# Designing a minibinder for Enhancer of rudimentary homolog

The target is Enhancer of rudimentary homolog from Parachela.

Target sequence: MAHTILLLQTTANPASRTYCDYETEDECLEGICRIFELNLRKSMPGEGSITYDIRDLYDFIDRLEDISIMVSQEPKGSPLYLPRGKQFIKEAIYELLLRVRNKQ

Starting binder: DTTYKVESDDFTLTVEVDDDDPKDVEVEVEDKDGKRTFEVEVEVDDDYVTVTLTITDNEDGDEVEIFHEFPLKPGPSLPPAILAKAFWYVR

Predicted complex (target, then binder):
């Protein structure tokens, strides 16, 4: 279990900076997916379900002005966070999605 | 005391919170290549948290002061919030 802090800036405007913390890395990655899905729903109003290619998610992440996650290495005692950038996030989301599919 | 630390290639950011007084927060930034000096002051009031970050360029002595005030969020989210805010300004 690795407490994870998401840092997100969606546009060049610093007012678009936000942060959110999650109890686990997987919950943080799922949160990023939900942000992407909400963005996708805005572009397809009136549609109940959405379908996307993993490349659509990667393009979304690449278009963000900034995104990082800070992943705790020692979730008990003295938390140490290592920051991870876009490439790490993309790879981690891909692996998360594979795990979810395999559990079905 | 509880210590929250971010280890980056360029710096180490540390937030220390007193276990008995959650408003007693200290922040330290150590620049790994010695090009910058950081002085961080954190003040926690009933309604607001204030972070003052002073960055000195050690090569020419230029100094930049960054002042940021944000509302105190109810609950135990304060150390992650301070960590996130400081990280935005340091990197």
């Amino acid at each position: 279990m690795a407490h994870t802090i998401l840092l997100l800036q969606t546009t060049a405007n610093p007012a678009s900076r936000t942060y959110c913390d999650y109890e686990t890395e997987d919950e943080c990655l799922e949160g990023i997916c939900r942000i992407f899905e909400l963005n996708l729903r805005k572009s397809m109003p009136g549609e109940g379900s959405i379908t996307y290619d993993i490349r659509d998610l990667y393009d979304f992440i690449d278009r963000l002005e900034d995104i990082s996650i800070m992943v705790s290495q020692e979730p008990k005692g003295s938390p140490l966070y290592l920051p991870r950038g876009k490439q790490f996030i993309k790879e981690a989301i891909y692996e998360l999605l594979l795990r979810v599919r395999n559990k079905q | 005391d509880t210590t929250y630390k971010v280890e980056s290639d360029d710096f180490t950011l540390t937030v220390e919170v007193d276990d008995d007084d959650p408003k007693d927060v200290e922040v330290e930034v150590e620049d790994k290549d010695g090009k910058r000096t950081f002085e961080v002051e954190v003040e926690v009031d009933d309604d607001y948290v204030t972070v003052t970050l002073t960055i000195t360029d050690n090569e020419d002595g230029d100094e930049v002061e960054i002042f940021h005030e944000f509302p105190l969020k109810p609950g135990p989210s304060l150390p992650p919030a301070i960590l996130a805010k400081a990280f935005w300004y340091v990197r």

None of these binders has been made or assayed, so every structure and every effect on binding is a prediction.

## The first strand, the helix and their surroundings

The first mutant combines V6Q, A81S and A84V, and predicted affinity falls sharply. In the starting binder, Val6 of the first strand rests against the target's Met70 and Pro83, while Ala81 and Ala84 of the helix lie against its Tyr19. The mutant cannot be placed reliably on the target. Added polarity at nonpolar contacts or extra bulk at position 84 could be responsible, and the starting design remains the incumbent.

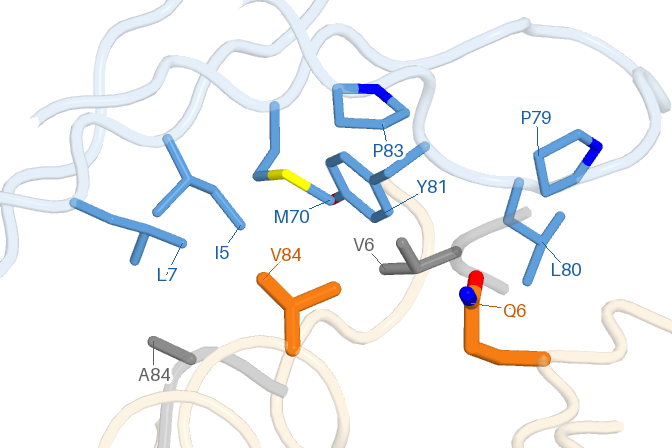
A84V and V6Q near the target's Ile5, Leu7, Met70, Tyr81 and Pro83, with old side chains in gray, new ones in orange and target residues in blue. Throughout, dashed lines are the polar contacts of just the one model drawn; some don't hold up in repeat predictions, and the text doesn't count them.

Y48E with K73R is expected to help, and this mutant becomes the incumbent. Neither position 48, in the binder's fifth strand, nor position 73, in a loop, holds a lasting contact with the target before or after. The contacts leave the gain unexplained.

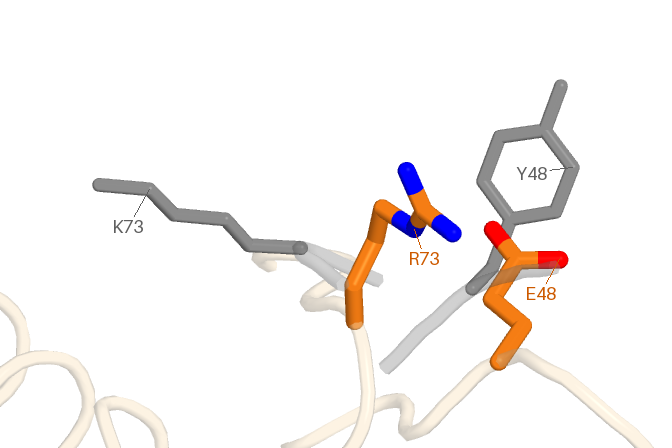
K73R and Y48E, with the old binder overlaid on the new pose and no target residue close enough to draw.

Predicted affinity falls steeply with Y4N and L83Q, so both are discarded. The binder's Tyr4, in the first strand, leans on the target's Pro79, and its helical Leu83 meets the target's Tyr81. The mutant has no dependable pose. Polar amides are probably poor substitutes at these ring contacts, though either mutation could account for the loss.

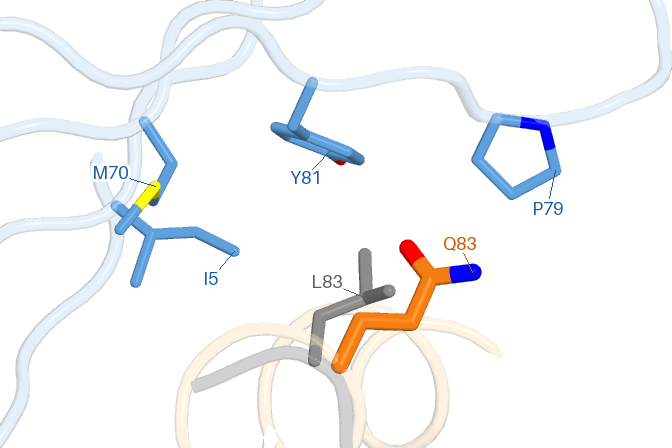
L83Q beside the target's Ile5, Met70, Pro79 and Tyr81.

Pairing A84I with Y89T in the helix is expected to hurt badly. The incumbent's Ala84 nestles against the target's Leu7 and Tyr19, whereas its Tyr89 only grazes the target's Arg17. The mutant's position is uncertain, but isoleucine may be too large for the alanine's space, and β-branched threonine generally suits helices poorly. The incumbent stands.

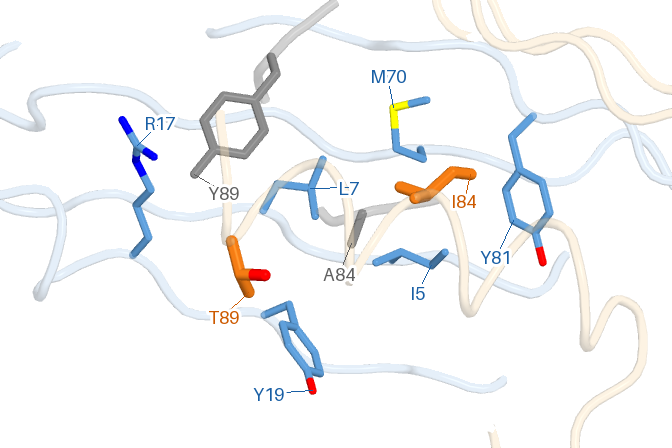
A84I and Y89T with the target's Leu7, Arg17 and Tyr19 among the surrounding residues.

When A84I is paired with K5I instead, predicted affinity falls, and the incumbent stays. The binder's Lys5 forms backbone hydrogen bonds with the target's Pro79 and Tyr81, as a paired strand does, and lies alongside its Leu80. Again no reliable pose emerges. Every mutant so far with a larger residue 84 has lost ground, which suggests crowding, although each carries other mutations.

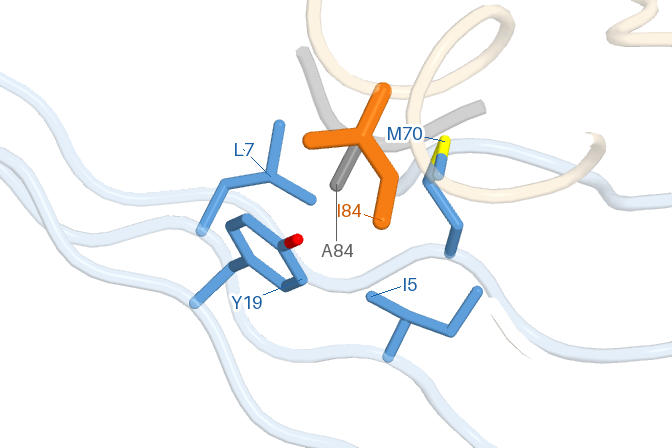
A84I facing the target's Ile5, Leu7, Tyr19 and Met70.

K5L and F87N together bring a large fall in predicted affinity and are set aside. The binder's Phe87 reaches from the helix to the target's Leu7, Met70 and Pro83, a nonpolar patch that small, polar asparagine would probably cover poorly. Leucine at position 5 could in principle keep the backbone bonds, but with the pose unresolved it cannot be cleared.

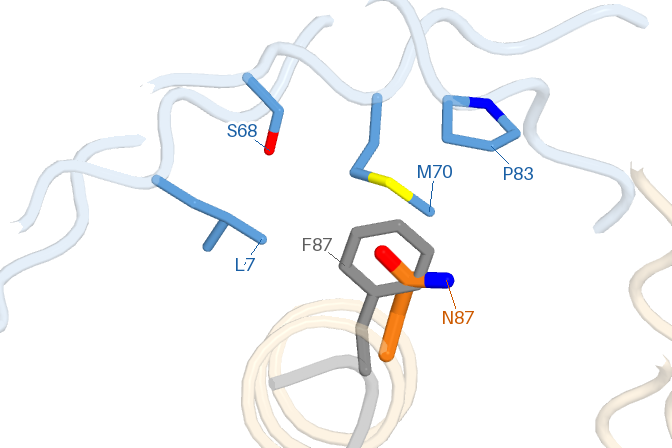
F87N among the target's Leu7, Ser68, Met70 and Pro83.

The mutant carrying K5E and L78Y is expected to hurt binding severely, and the incumbent is kept. Glutamate reverses the charge of the binder's Lys5 beside the target's Leu80. The binder's Leu78 has no persistent target contact, so a tyrosine there might instead disturb how the helix sits in its own fold. No clear pose is available to separate these possibilities.

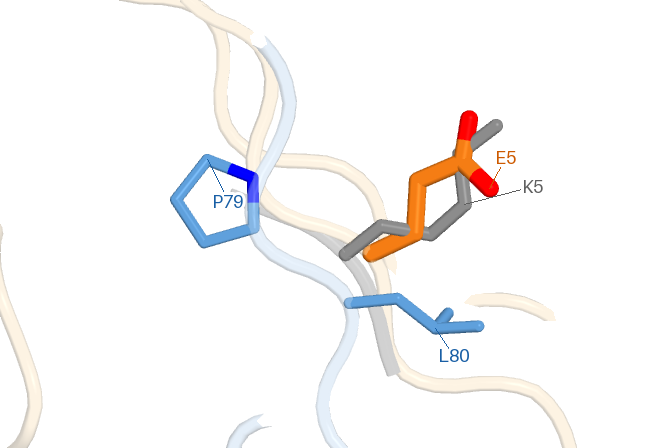
K5E next to the target's Pro79 and Leu80.

With A86L alone, predicted affinity rises, and the leucine is carried forward. This helix position makes no sustained contact with the target as either residue. Leucine may seat the helix more firmly against the rest of the binder, but the interface itself offers no explanation.

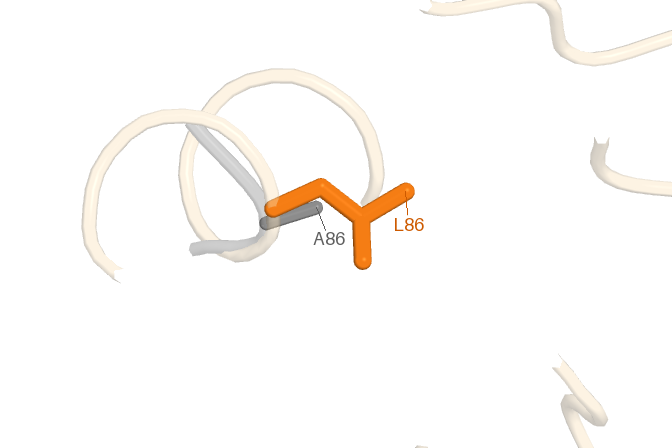
A86L, with no target residue near enough to be shown.

## The strand edge, the C-terminus and the loop before the helix

Y4K, E7P and R91E are together expected to hurt greatly, and none is kept. In the incumbent, Tyr4 covers the target's Pro79, Glu7 bonds through its backbone to the target's Tyr81, and the terminal Arg91 forms a salt bridge with the target's Asp66 and a hydrogen bond with Ser68. The mutant has no trustworthy pose, and each mutation is a plausible cause. Lysine removes an aromatic ring, proline lacks the amide hydrogen used in strand pairing, and glutamate would repel Asp66.

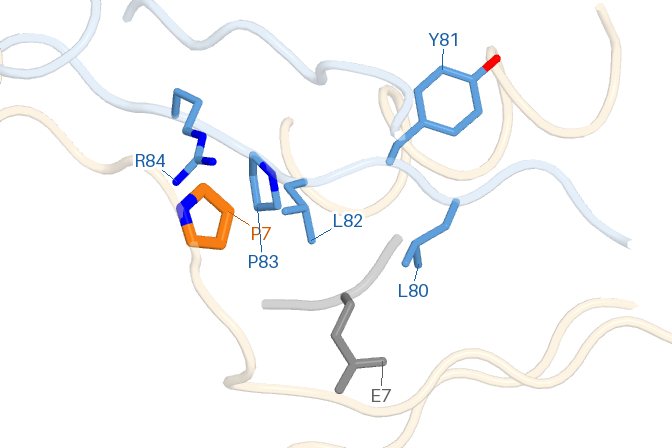
E7P near the target's Tyr81, Leu82 and Pro83, with the mutant overlaid on the earlier design's pose.

P76R leaves predicted affinity essentially unchanged, so the incumbent stays. The binder's loop residue Pro76 lies across the target's Tyr19, Cys20 and Asp21, whereas arginine only brushes Tyr19. The binder's Lys85 also loses its contact with Tyr19. These contacts apparently matter little here, or their loss is offset in some unseen way.

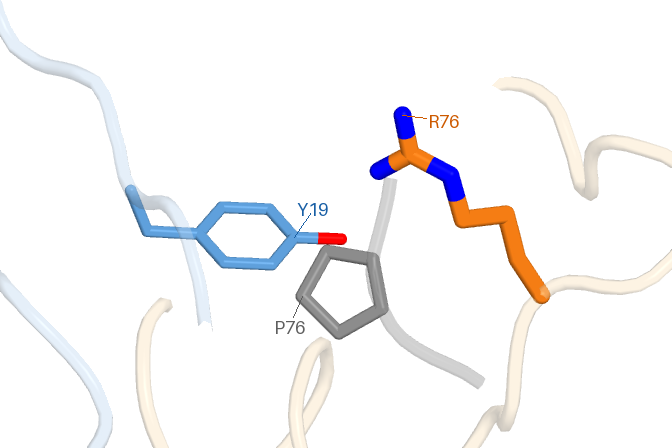
P76R near the target's Tyr19, with the old binder overlaid on the new pose.

Predicted affinity falls for E7W with R91T, and both are dropped. The binder's Trp7 keeps the backbone bond to the target's Tyr81 and adds a contact with Leu82. Its Thr91, however, loses the arginine's links to the target's Asp66 and Ser68. That loss is the likelier cause, though neither mutation is tried alone.

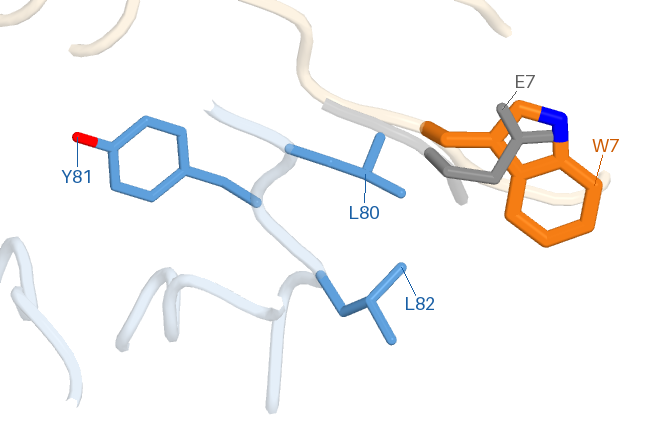
E7W alongside the target's Leu80, Tyr81 and Leu82.

## The helix and loop facing Arg17 and Tyr19

The helix mutations K85Q and Y89R are expected to help, giving a new incumbent. The binder's Gln85 touches the target's Tyr19 more lightly than lysine does, and its Arg89 puts a positive charge near the target's Arg17, which tyrosine only skims. Neither change looks favorable on its face. The binder's Pro80 does gain a contact with the target's Asp21, but the contacts do not clearly explain the improvement.

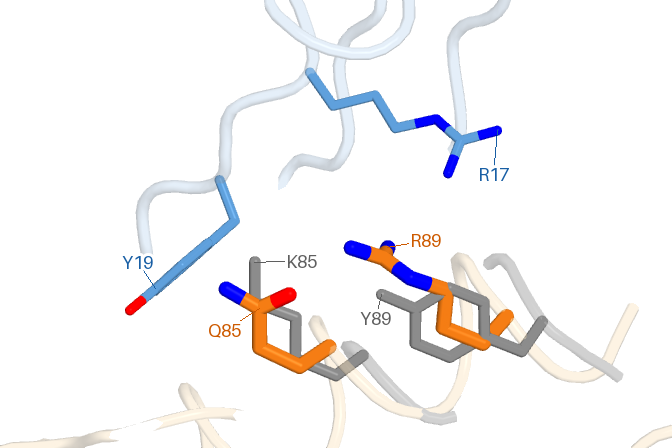
K85Q and Y89R beside the target's Arg17 and Tyr19.

A84G alone makes predicted affinity fall a long way, so alanine stays. The binder's Ala84 presses against the target's Tyr19, while glycine makes only glancing contact with the target's Leu7 and Met70. The contact between the binder's Pro80 and the target's Asp21 also disappears. Removing the methyl group probably leaves a gap and loosens the helix. Taken with the valine and isoleucine mutants, this suggests a site sized for alanine.

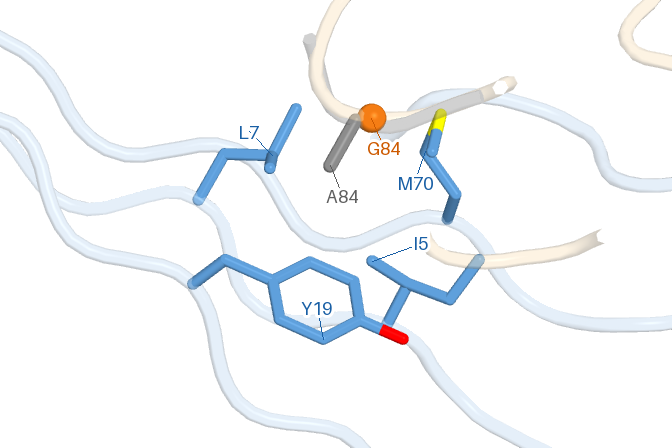
A84G opposite the target's Ile5, Leu7, Tyr19 and Met70.

Predicted affinity rises with the loop mutations D10N, G75Y and P76M, and all three pass into the incumbent. None of these positions has a stable target contact in the preceding design, and the binder's Asn10 still has none. Its Tyr75 now grazes the target's Asp21, and Met76 stretches over the target's Tyr19, Cys20 and Asp21. The binder's Arg73 also settles against Tyr19 and hydrogen-bonds to its backbone, while Pro80 lets go of Asp21.

A better seated loop may explain the gain. Methionine cannot take the credit alone, especially since P76R gives up similar contacts at no apparent cost.

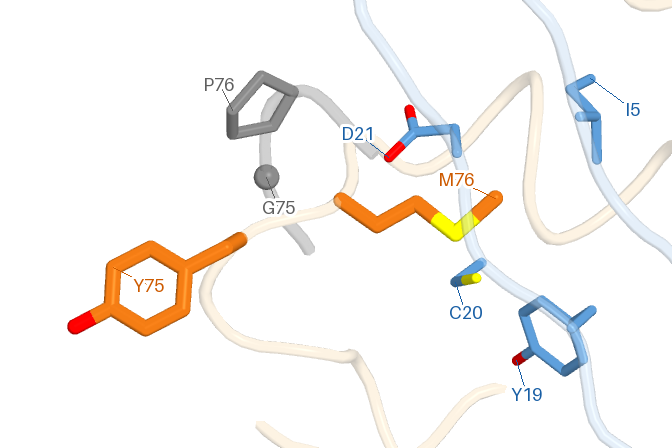
P76M and G75Y near the target's Tyr19, Cys20 and Asp21, with the old binder overlaid on the new pose.

Combining Y75K with W88L is expected to hurt substantially, and the incumbent holds. The binder's Trp88 spans the target's Leu7, Leu8, Gln9, Arg17 and Asp66, but leucine reaches only Leu7. In the loop, Lys75 gives up the tyrosine's faint contact with the target's Asp21. The binder's Met76 and Ala84 also part from the target's Cys20 and Leu7, respectively. Loss of the broad indole ring is probably the main cost, although W88L is not isolated.

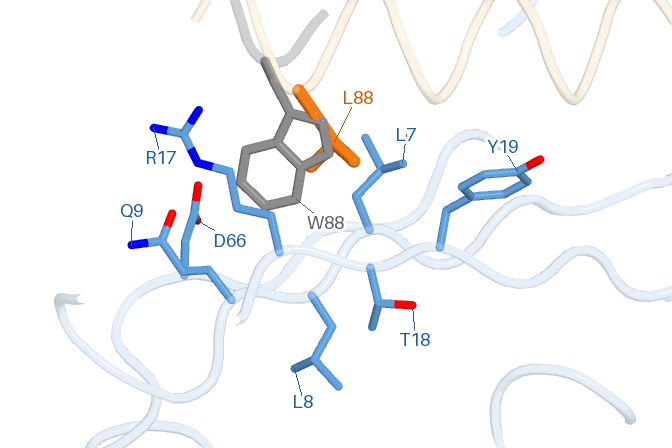
W88L amid the target's Leu7, Leu8, Gln9, Arg17, Tyr19 and Asp66.

R89Y restores the binder's original tyrosine, and predicted affinity falls. The mutation trades a like charge near the target's Arg17 for a light touch on that residue. The binder's Phe70 and Pro71 also gain contacts with the target's Tyr19, and its Met76 reaches the target's Ile5. These changes do not explain the loss, but the comparison supports keeping Arg89.

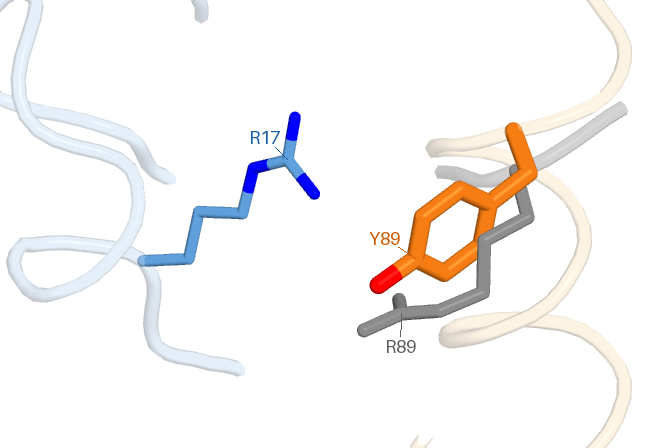
R89Y next to the target's Arg17.

## The resulting design

The best design carries D10N, Y48E, K73R, G75Y, P76M, K85Q, A86L and Y89R. Its interface is modelled with confidence, and its predicted affinity is far above that of the starting binder.

Final binder: DTTYKVESDNFTLTVEVDDDDPKDVEVEVEDKDGKRTFEVEVEVDDDEVTVTLTITDNEDGDEVEIFHEFPLRPYMSLPPAILAQLFWRVR

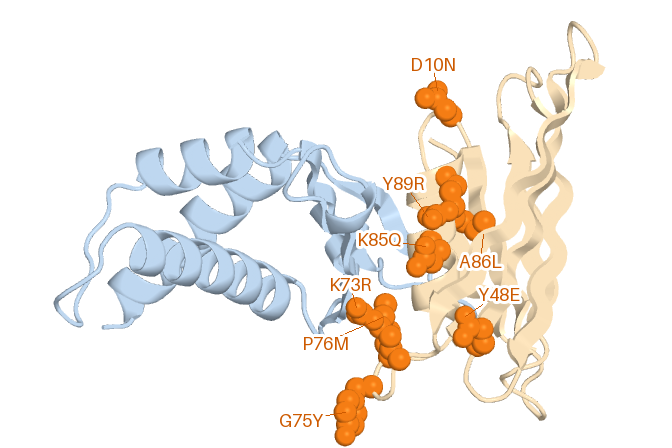
The whole final complex, with the target in pale blue, the binder in pale orange and side chains that differ from the start as orange spheres.

## What the target wants from a binder

The predictions favor a strand and a helix working together. Binder residues 5 and 7 pair through their backbones with the target's Pro79 and Tyr81, supported by nonpolar contacts from the binder's Tyr4 and Val6. Proline is best avoided in this strand, and no mutant replacing Lys5 improves on it.

On the binder's helix, the predictions favor alanine at 84 against the target's Leu7 and Tyr19, hydrophobic residues at 83 and 87, and a broad aromatic side chain at 88. Just beyond it, Arg91 complements the target's Asp66 and Ser68. Glycine or branched residues at 84, polar replacements on the nonpolar face, a smaller residue 88 and loss of the positive charge at 91 all accompany weaker predicted binding. Of these, only the glycine is tried in isolation.

The predicted gains come from around this core. The binder's Leu86 and Arg89 are each favored in single comparisons, for reasons the contacts do not reveal, and its loop bearing Arg73, Tyr75 and Met76 is favored as a group along the target's Tyr19 to Asp21.